# A minibinder for an excisionase-family DNA-binding protein

The target was a bacterial DNA-binding domain protein of the excisionase family.

Target sequence: MSEVLADDVRLLREALAGPDDAVNVTLTLPRDSAQKVLALLGAERTTGAVVVPAKELFTTTEAANLLGLSRGMLMKHVNAGDLAHVMVGTHHRIPARALAEFERARREKRAEAAAALASFSNEVGLVD

Starting binder sequence: MKVIKKALVSTIDPDGDKYTGEVYFYDNDYIGVIGDDFVVMVSSNNKPPPFYLEPKVKEVYITKLSEKELVLKIDGKEYKLFFEEFIQ

In silico complex, binder last:
């Protein structure tokens, strides 16, 4: 009983270490603990945990490969708050939505950078 | 100025971290480089541009340019960019 709850507390604490307003975590709770969580959610307007199927979460290595980054670079973005994540035990996991949002933002920034490079040439008269 | 070709690159930053990037070759001697956290314009003969785009950097050099790679020094930090694909 307390051993399972201790693990749940550790998992939730690790998930809350992330920068996001919403936390995605999967917990296995003793029945009486689940009833207390239900009562808390019913009595309090909280930003609660969202139960996400494991197939919608990616490891940091998987996420890095999908985004064309080294794992180290992915972690720099996670730590900077650029990429949403959850903790499952000691493991960082990246929700599929977070990957899509990161890719969209990166694509937009790169399009803006390309336009800025073109404008730079015109401003300084380097075109001949 | 006109882009005469574009390259997709694999970049290794000073910390050894890897990410994708883009390089634009212009019809003058200038090369535009887009990394993960920088956008710079540099000439092949290392003349500094009138201004740097982002971040605010004081110095950008090309230390190597070949058919296979571009190596930059940005404010004393080395970035290696390996050409993966060229697009006209």
């Amino acid at each position: 009983m307390s051993e399972v709850l201790a693990d749940d507390v550790r998992l939730l604490r690790e998930a809350l270490a992330g920068p996001d307003d919403a936390v995605n975590v999967t917990l296995t709770l003793p029945r009486d603990s689940a009833q207390k969580v239900l009562a808390l959610l019913g009595a309090e307007r909280t930003t609660g945990a969202v139960v996400v199927p494991a197939k919608e979460l990616f490891t940091t290595t998987e996420a890095a490969n999908l985004l064309g980054l080294s794992r180290g670079m992915l972690m720099k973005h996670v730590n900077a708050g650029d990429l949403a994540h959850v903790m499952v035990g000691t493991h960082h996991r990246i929700p599929a939505r977070a990957l899509a949002e990161f890719e969209r933002a990166r694509r937009e920034k790169r399009a803006e950078a390309a336009a800025a490079l073109a404008s730079f040439s015109n401003e300084v008269g380097l075109v001949d | 100025m006109k882009v005469i070709k574009k390259a997709l690159v694999s970049t290794i930053d000073p910390d050894g971290d890897k990410y994708t990037g883009e390089v634009y070759f212009y019809d003058n001697d200038y090369i535009g480089v887009i990394g993960d956290d920088f956008v710079v314009m540099v000439s092949s003969n290392n003349k500094p541009p009138p201004f740097y785009l982002e971040p605010k950097v004081k110095e950008v050099y090309i230390t190597k340019l070949s058919e296979k790679e571009l190596v930059l020094k940005i404010d004393g930090k080395e970035y290696k960019l390996f050409f993966e694909e060229f697009i006209q």

All structures here were computed rather than measured, so every effect on binding should be read as a prediction.

## The binder's sheet and loops

The first variant changed the binder's Ile34 to Lys and Leu53 to Asn, and it ranked lower than the starting design. Both mutations replaced hydrophobic side chains with polar ones, in strand 3 and a loop respectively. Neither sequence could be placed reliably on the target, so contacts offered no explanation.

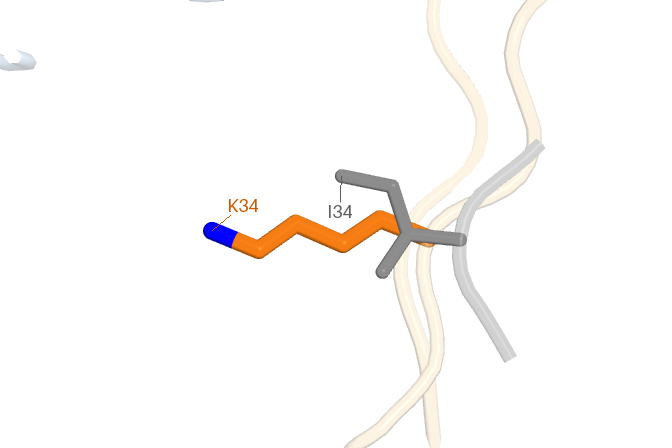
Ile34 to Lys, with the old binder laid onto the new pose and no target residue near enough to draw; close-ups show old side chains gray, new ones orange and target residues blue. Only one of the repeated predictions is pictured each time, with dashes for its possible hydrogen bonds; a bond that most other predictions lack is treated as absent in the text.

Mutating Met41 to Tyr also lowered predicted affinity. This put a rigid ring in place of a flexible side chain in strand 4, and the binding mode remained uncertain.

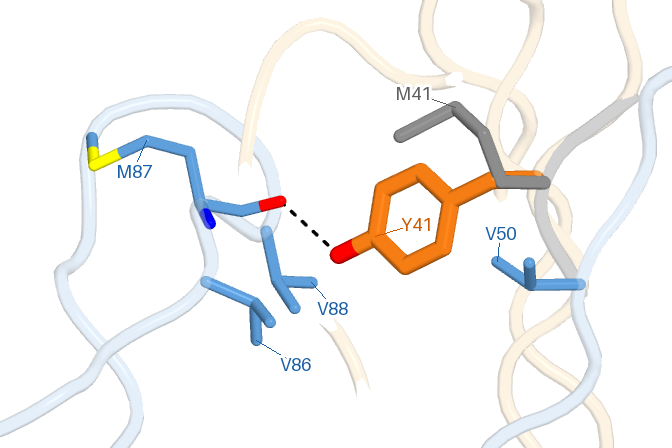
Met41 to Tyr, with the old binder overlaid on the new pose near target Val50, Val86, Met87 and Val88.

With Met41 to Glu, the design again ranked lower. A charge at this position gave no dependable pose either.

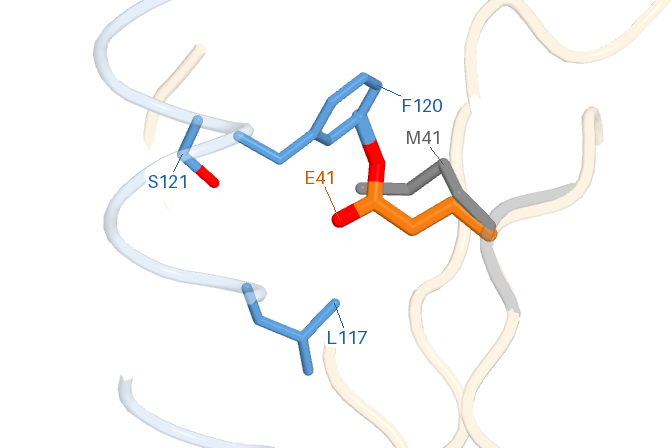
Met41 to Glu, with the old binder overlaid on the new pose near target Leu117, Phe120 and Ser121.

Combining Lys18 to Val, Glu22 to Lys and Asp36 to His gave lower predicted affinity. Charges changed in strand 2 and a loop, but there was no trustworthy interface in which to judge them.

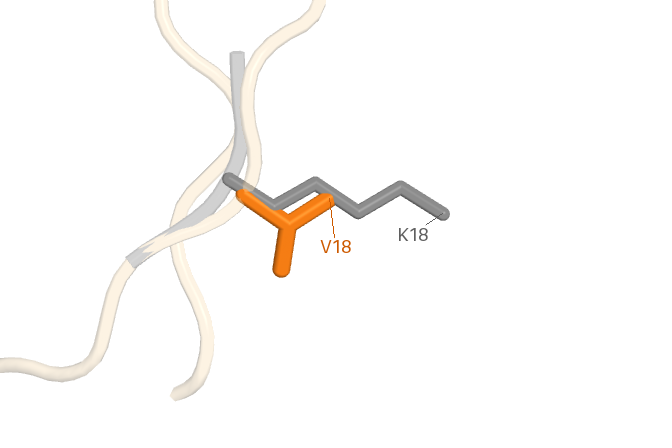
Lys18 to Val, with the old binder overlaid on the new pose and no target residue within drawing range.

A variant carrying Gly32 to Asp, Val33 to Met and Pro50 to Asn ranked lower. These strand 3 and loop mutations left the placement unresolved, and the starting design remained the parent sequence.

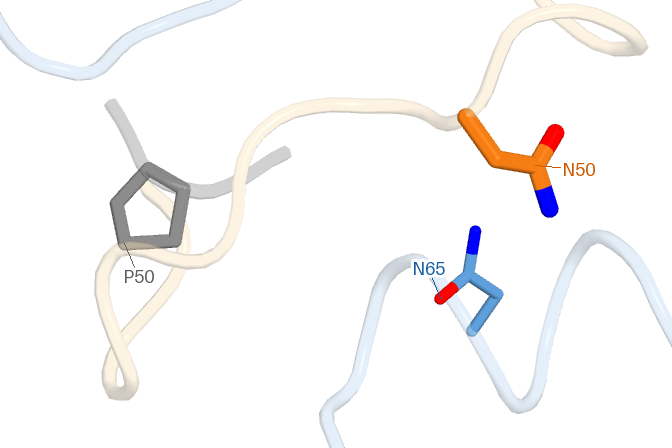
Pro50 to Asn, with the old binder overlaid on the new pose near target Asn65.

## Position 36 and the surrounding sheet

Mutating Asp36 to Glu raised predicted affinity, and this variant became the parent sequence. A well-defined complex now appeared. From its loop, Glu36 lay against the target's Leu69, Met73 and His77, hydrogen-bonded to His77 and formed salt bridges with Arg106 and Arg110. In this background, the extra methylene probably helped the carboxylate reach that basic patch.

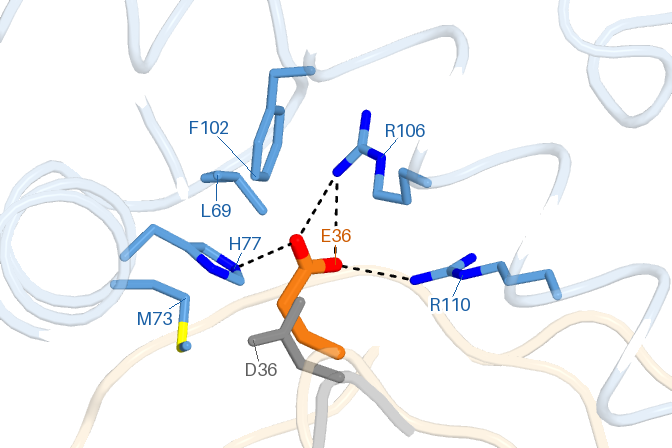
Asp36 to Glu beside target Leu69, Met73, His77, Phe102, Arg106 and Arg110.

On the new parent sequence, Met41 to Tyr ranked far lower. Met41 had rested on the target's helical Leu117 and Phe120, whereas the variant had no reliable pose. Since Tyr and Glu had both fared poorly here, the position seemed to suit a pliable, nonpolar side chain.

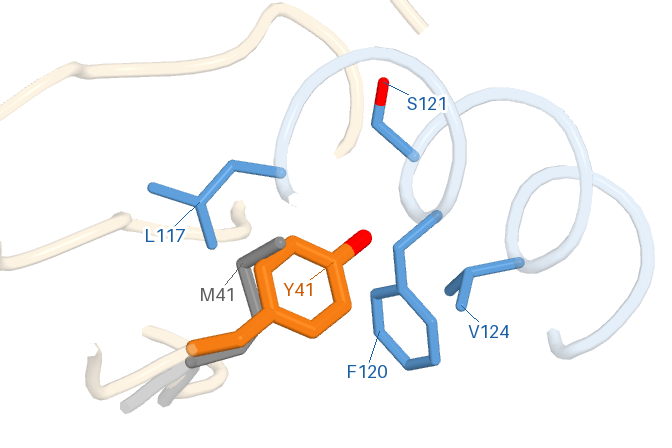
Met41 to Tyr, with the variant overlaid on the earlier pose near target Leu117, Phe120, Ser121 and Val124.

Predicted affinity was much lower for Gly21 to Ala. The strand 2 glycine had only grazed the target's Arg110, yet adding a methyl group left the complex undefined. The site may have lacked room for a side chain, or needed glycine's backbone freedom.

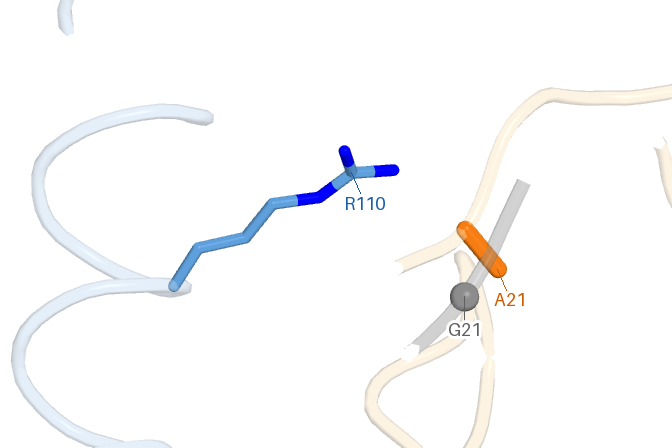
Gly21 to Ala beside target Arg110.

Glu36 to Asp, together with Pro48 to Leu, ranked far lower and lost the defined pose. The loop residue Pro48 had made no consistent target contact. Shortening the acid that reached Arg106 and Arg110 was the likelier cause, as the starting design had also lacked a clear pose with Asp36.

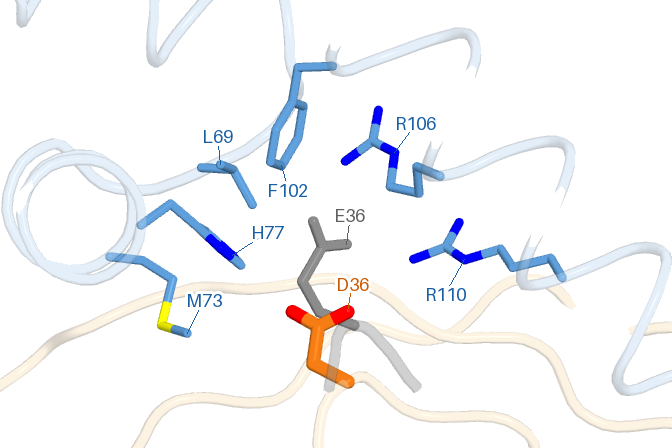
Glu36 to Asp beside target Leu69, Met73, His77, Phe102, Arg106 and Arg110.

Glu36 to Gln alone made predicted affinity much lower. Glutamine kept the length and could still form hydrogen bonds, but it could not make salt bridges with the target's arginines. The pose became uncertain, suggesting that the charge mattered.

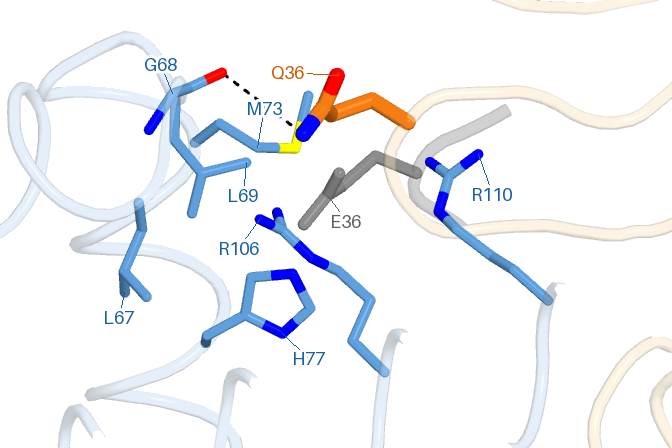
Glu36 to Gln beside target Leu69, Met73, His77, Arg106 and Arg110, among others.

The pairing of Tyr30 to Val and Gly35 to Glu ranked far lower, with no dependable placement. Tyr30, in strand 3, had lacked steady target contacts, while Gly35 had brushed the target's Arg110. Crowding next to Glu36 was plausible, but the two mutations could not be separated.

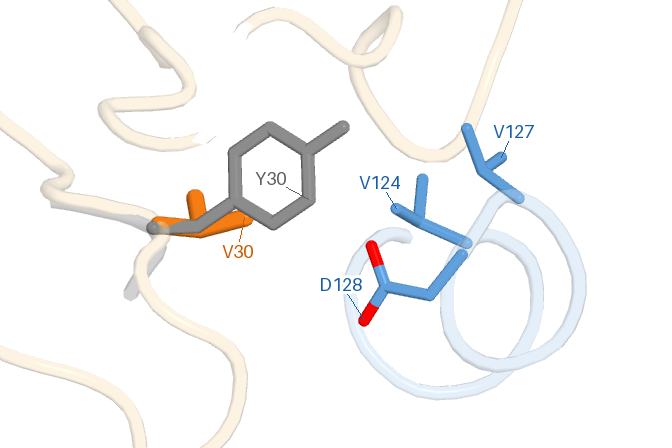
Tyr30 to Val, with the variant overlaid on the earlier pose near target Val124, Val127 and Asp128.

## Strand 2 and the loop around target Ser70

Predicted affinity was higher with Lys18 to Tyr, which was carried forward. The binder's backbone at this position kept its hydrogen bonds to the target's Ser70, and the ring added packing against Leu69 and Ser70, probably explaining the gain. Elsewhere, binder Tyr52 took over from Leu53 against target Leu117, and binder Asp17 lost a hydrogen bond to the backbone of target Met73.

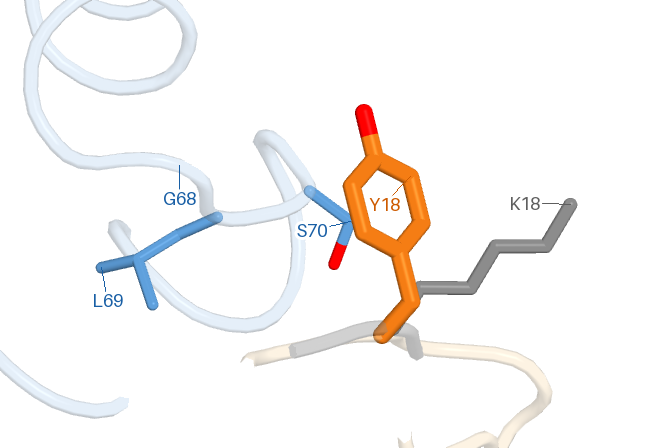
Lys18 to Tyr beside target Gly68, Leu69 and Ser70.

The variant with Tyr18 to Lys, Glu36 to Asp and Glu54 to Gly ranked far lower. Lys18 retained the backbone bonds but not the ring's packing. Asp36 kept only its hydrogen bond to the target's His77, losing the salt bridges, and position 54 had no steady contact in either form. Undoing both earlier gains probably accounted for the fall.

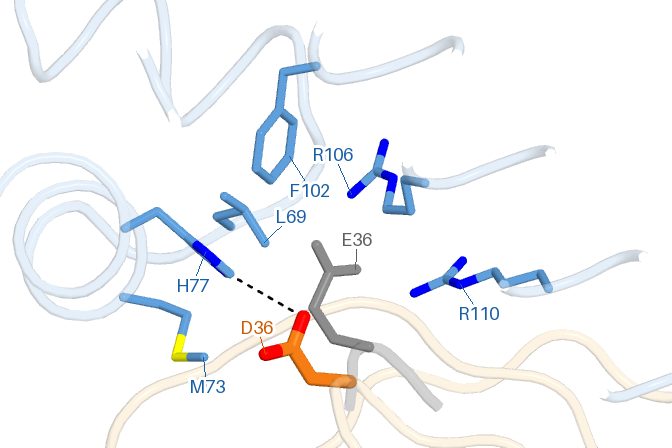
Glu36 to Asp with target Leu69, Met73, His77, Phe102, Arg106 and Arg110.

Tyr19 to Ser, Asn28 to Lys and Glu36 to Asp together ranked higher, giving a new parent sequence. Ser19 touched the target's Met73 as Tyr19 had, and position 28, in a loop, still had no steady partner. Asp36 held target His77 and Arg110 but gave up Met73 and Arg106. Binder Asp13 newly met target Met73, and binder Glu22 met target Arg110.

A smaller residue at position 19 may have let the sheet settle where the shorter acid could serve, although no variant isolated this. The value of Asp36 evidently depended on the rest of the sequence.

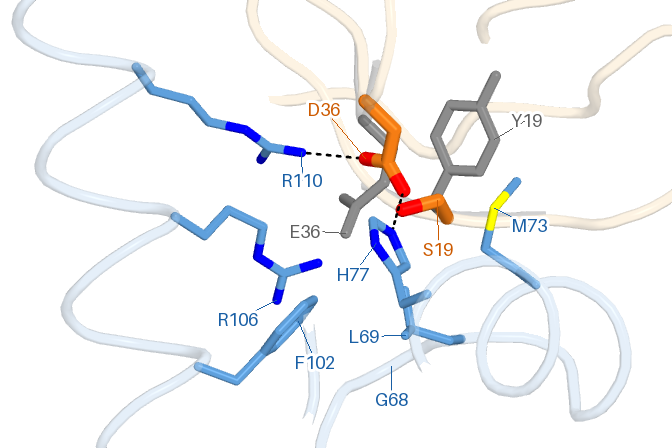
Glu36 to Asp and Tyr19 to Ser beside target Leu69, Met73, His77, Arg106 and Arg110, among others.

## The helical face and its flanks

Introducing Gly21 to Tyr and Val33 to Trp gave much lower predicted affinity. The original residues had only skimmed the target's Arg110 and Leu117, respectively, and with the bulky rings no clear pose remained. The earlier alanine result suggested that losing Gly21 could have been enough.

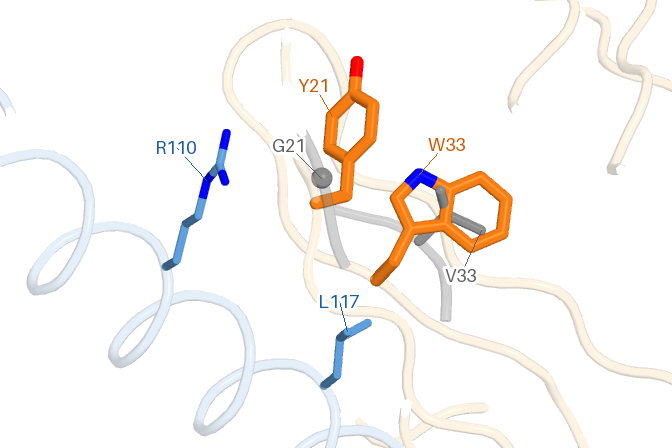
Gly21 to Tyr and Val33 to Trp, with the variant overlaid on the earlier pose near target Arg110 and Leu117.

Thr20 to Asn with Phe51 to Arg ranked higher, and both mutations entered the parent sequence. Asn20, in strand 2, kept threonine's hydrogen bonds to the target's Arg110 and added Arg106 as a partner. The loop residue Arg51 preserved the packing on target Phe120 while forming a salt bridge with Glu123.

Binder Ser19 also gained a hydrogen bond to target Arg106, and binder Tyr24 and Tyr26 settled against target Leu117 and Ser121, respectively. Each mutation added a polar interaction while keeping the old contacts, so either or both could have helped.

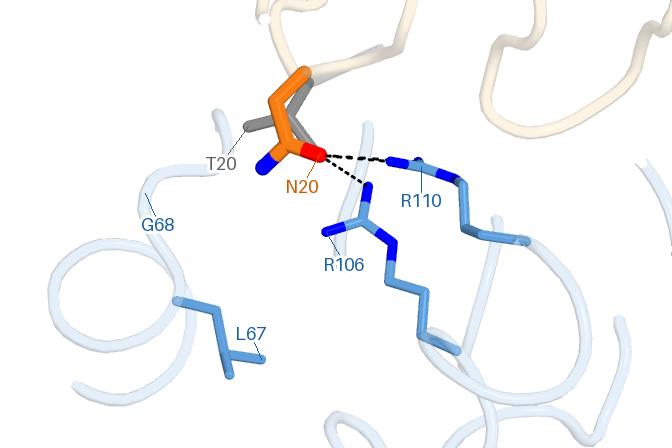
Thr20 to Asn beside target Leu67, Gly68, Arg106 and Arg110.

Predicted affinity was far lower after Met1 to Gly and Glu22 to Asp, and the pose became unreliable. The terminal Met1 had covered the target's Ser121 and Val124, with a backbone hydrogen bond to Asn122, whereas Glu22 had only lightly met Arg110. Removing the methionine's packing was a reasonable explanation, though it was not tested alone.

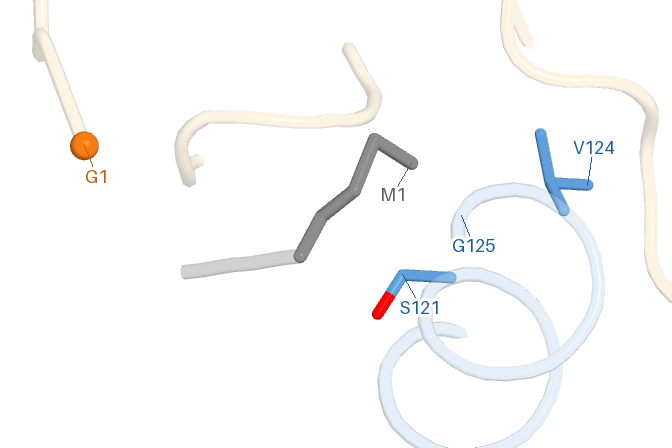
Met1 to Gly, with the variant overlaid on the earlier pose near target Ser121, Val124 and Gly125.

A variant combining Asp15 to Ala, Lys47 to Ala and Arg51 to Tyr ranked lower. Among these loop positions, Ala15 lost the salt bridge to the target's Lys76, Ala47 lost a marginal contact with Asp128, and Tyr51 stayed on Phe120 but no longer paired with Glu123.

Binder Asp37 replaced Asp17 as a partner for target Lys76, while binder Tyr24 and Tyr30 came away from target Leu117 and Val124. The lost charge pairs and looser packing probably both contributed.

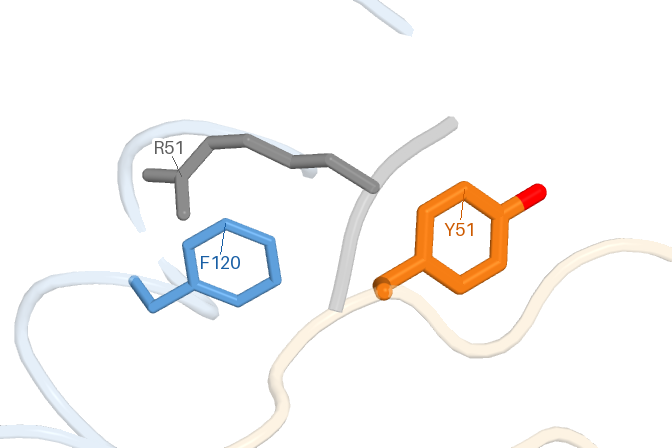
Arg51 to Tyr, with the old binder overlaid on the new pose near target Phe120.

Asp36 to Thr lowered predicted affinity. In the parent sequence, Asp36 had packed against the target's Met73 and His77, hydrogen-bonded to His77 and paired with both Arg106 and Arg110. Threonine made only glancing contact with Met73 and His77, and binder Ser19 and Asn20 also lost their bonds to Arg106. The acid thus appeared to organize the polar network around it.

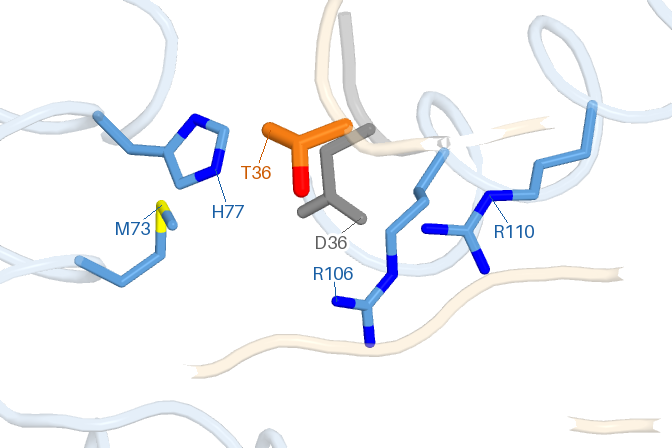
Asp36 to Thr beside target Met73, His77, Arg106 and Arg110.

## What the target favored

The best design was the variant that introduced Asn20 and Arg51, which also carried Tyr18, Ser19 and Lys28. It ranked far higher than the starting design and had a confidently modelled interface.

Final binder sequence: MKVIKKALVSTIDPDGDYSNGEVYFYDKDYIGVIGDDFVVMVSSNNKPPPRYLEPKVKEVYITKLSEKELVLKIDGKEYKLFFEEFIQ

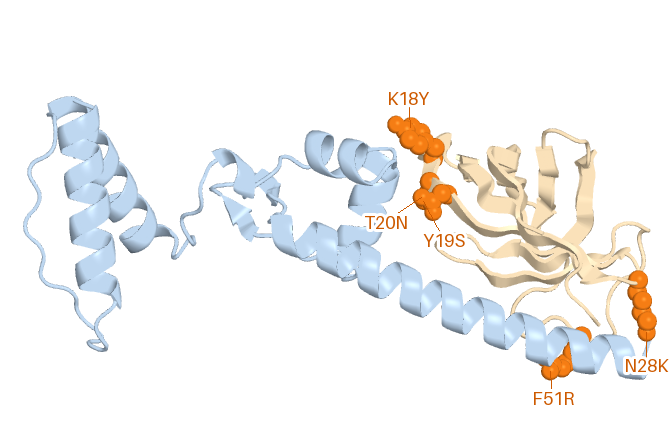
The whole final complex, with the target pale blue, the binder pale orange and side chains that differ from the start as orange spheres.

The predictions favored an acid at binder position 36, facing the target's His77, Arg106 and Arg110. Glu served in the early background and Asp in the later one, supported in the final design by the small polar Ser19 and Asn20. They also favored an aromatic residue at position 18 against target Leu69 and Ser70. Nearby, binder Asp13, Asp15 and Asp17 complemented target Lys76.

Along the target's helix from Ala113 to Val124, the modelled interface relied on hydrophobic and aromatic side chains: binder Met1, Tyr24, Tyr26, Tyr30, Ile34, Val39, Met41 and Leu53. At its edge, Arg51 combined packing on target Phe120 with a charge pair to Glu123.

The clearest things to avoid, by these predictions, were a neutral residue at binder position 36, a side chain at position 21, and Tyr or Glu in place of Met41. Stripping the side chains from Met1 or Asp15, or adding one at Gly35, also looked unfavorable, though those changes were tested only in combination.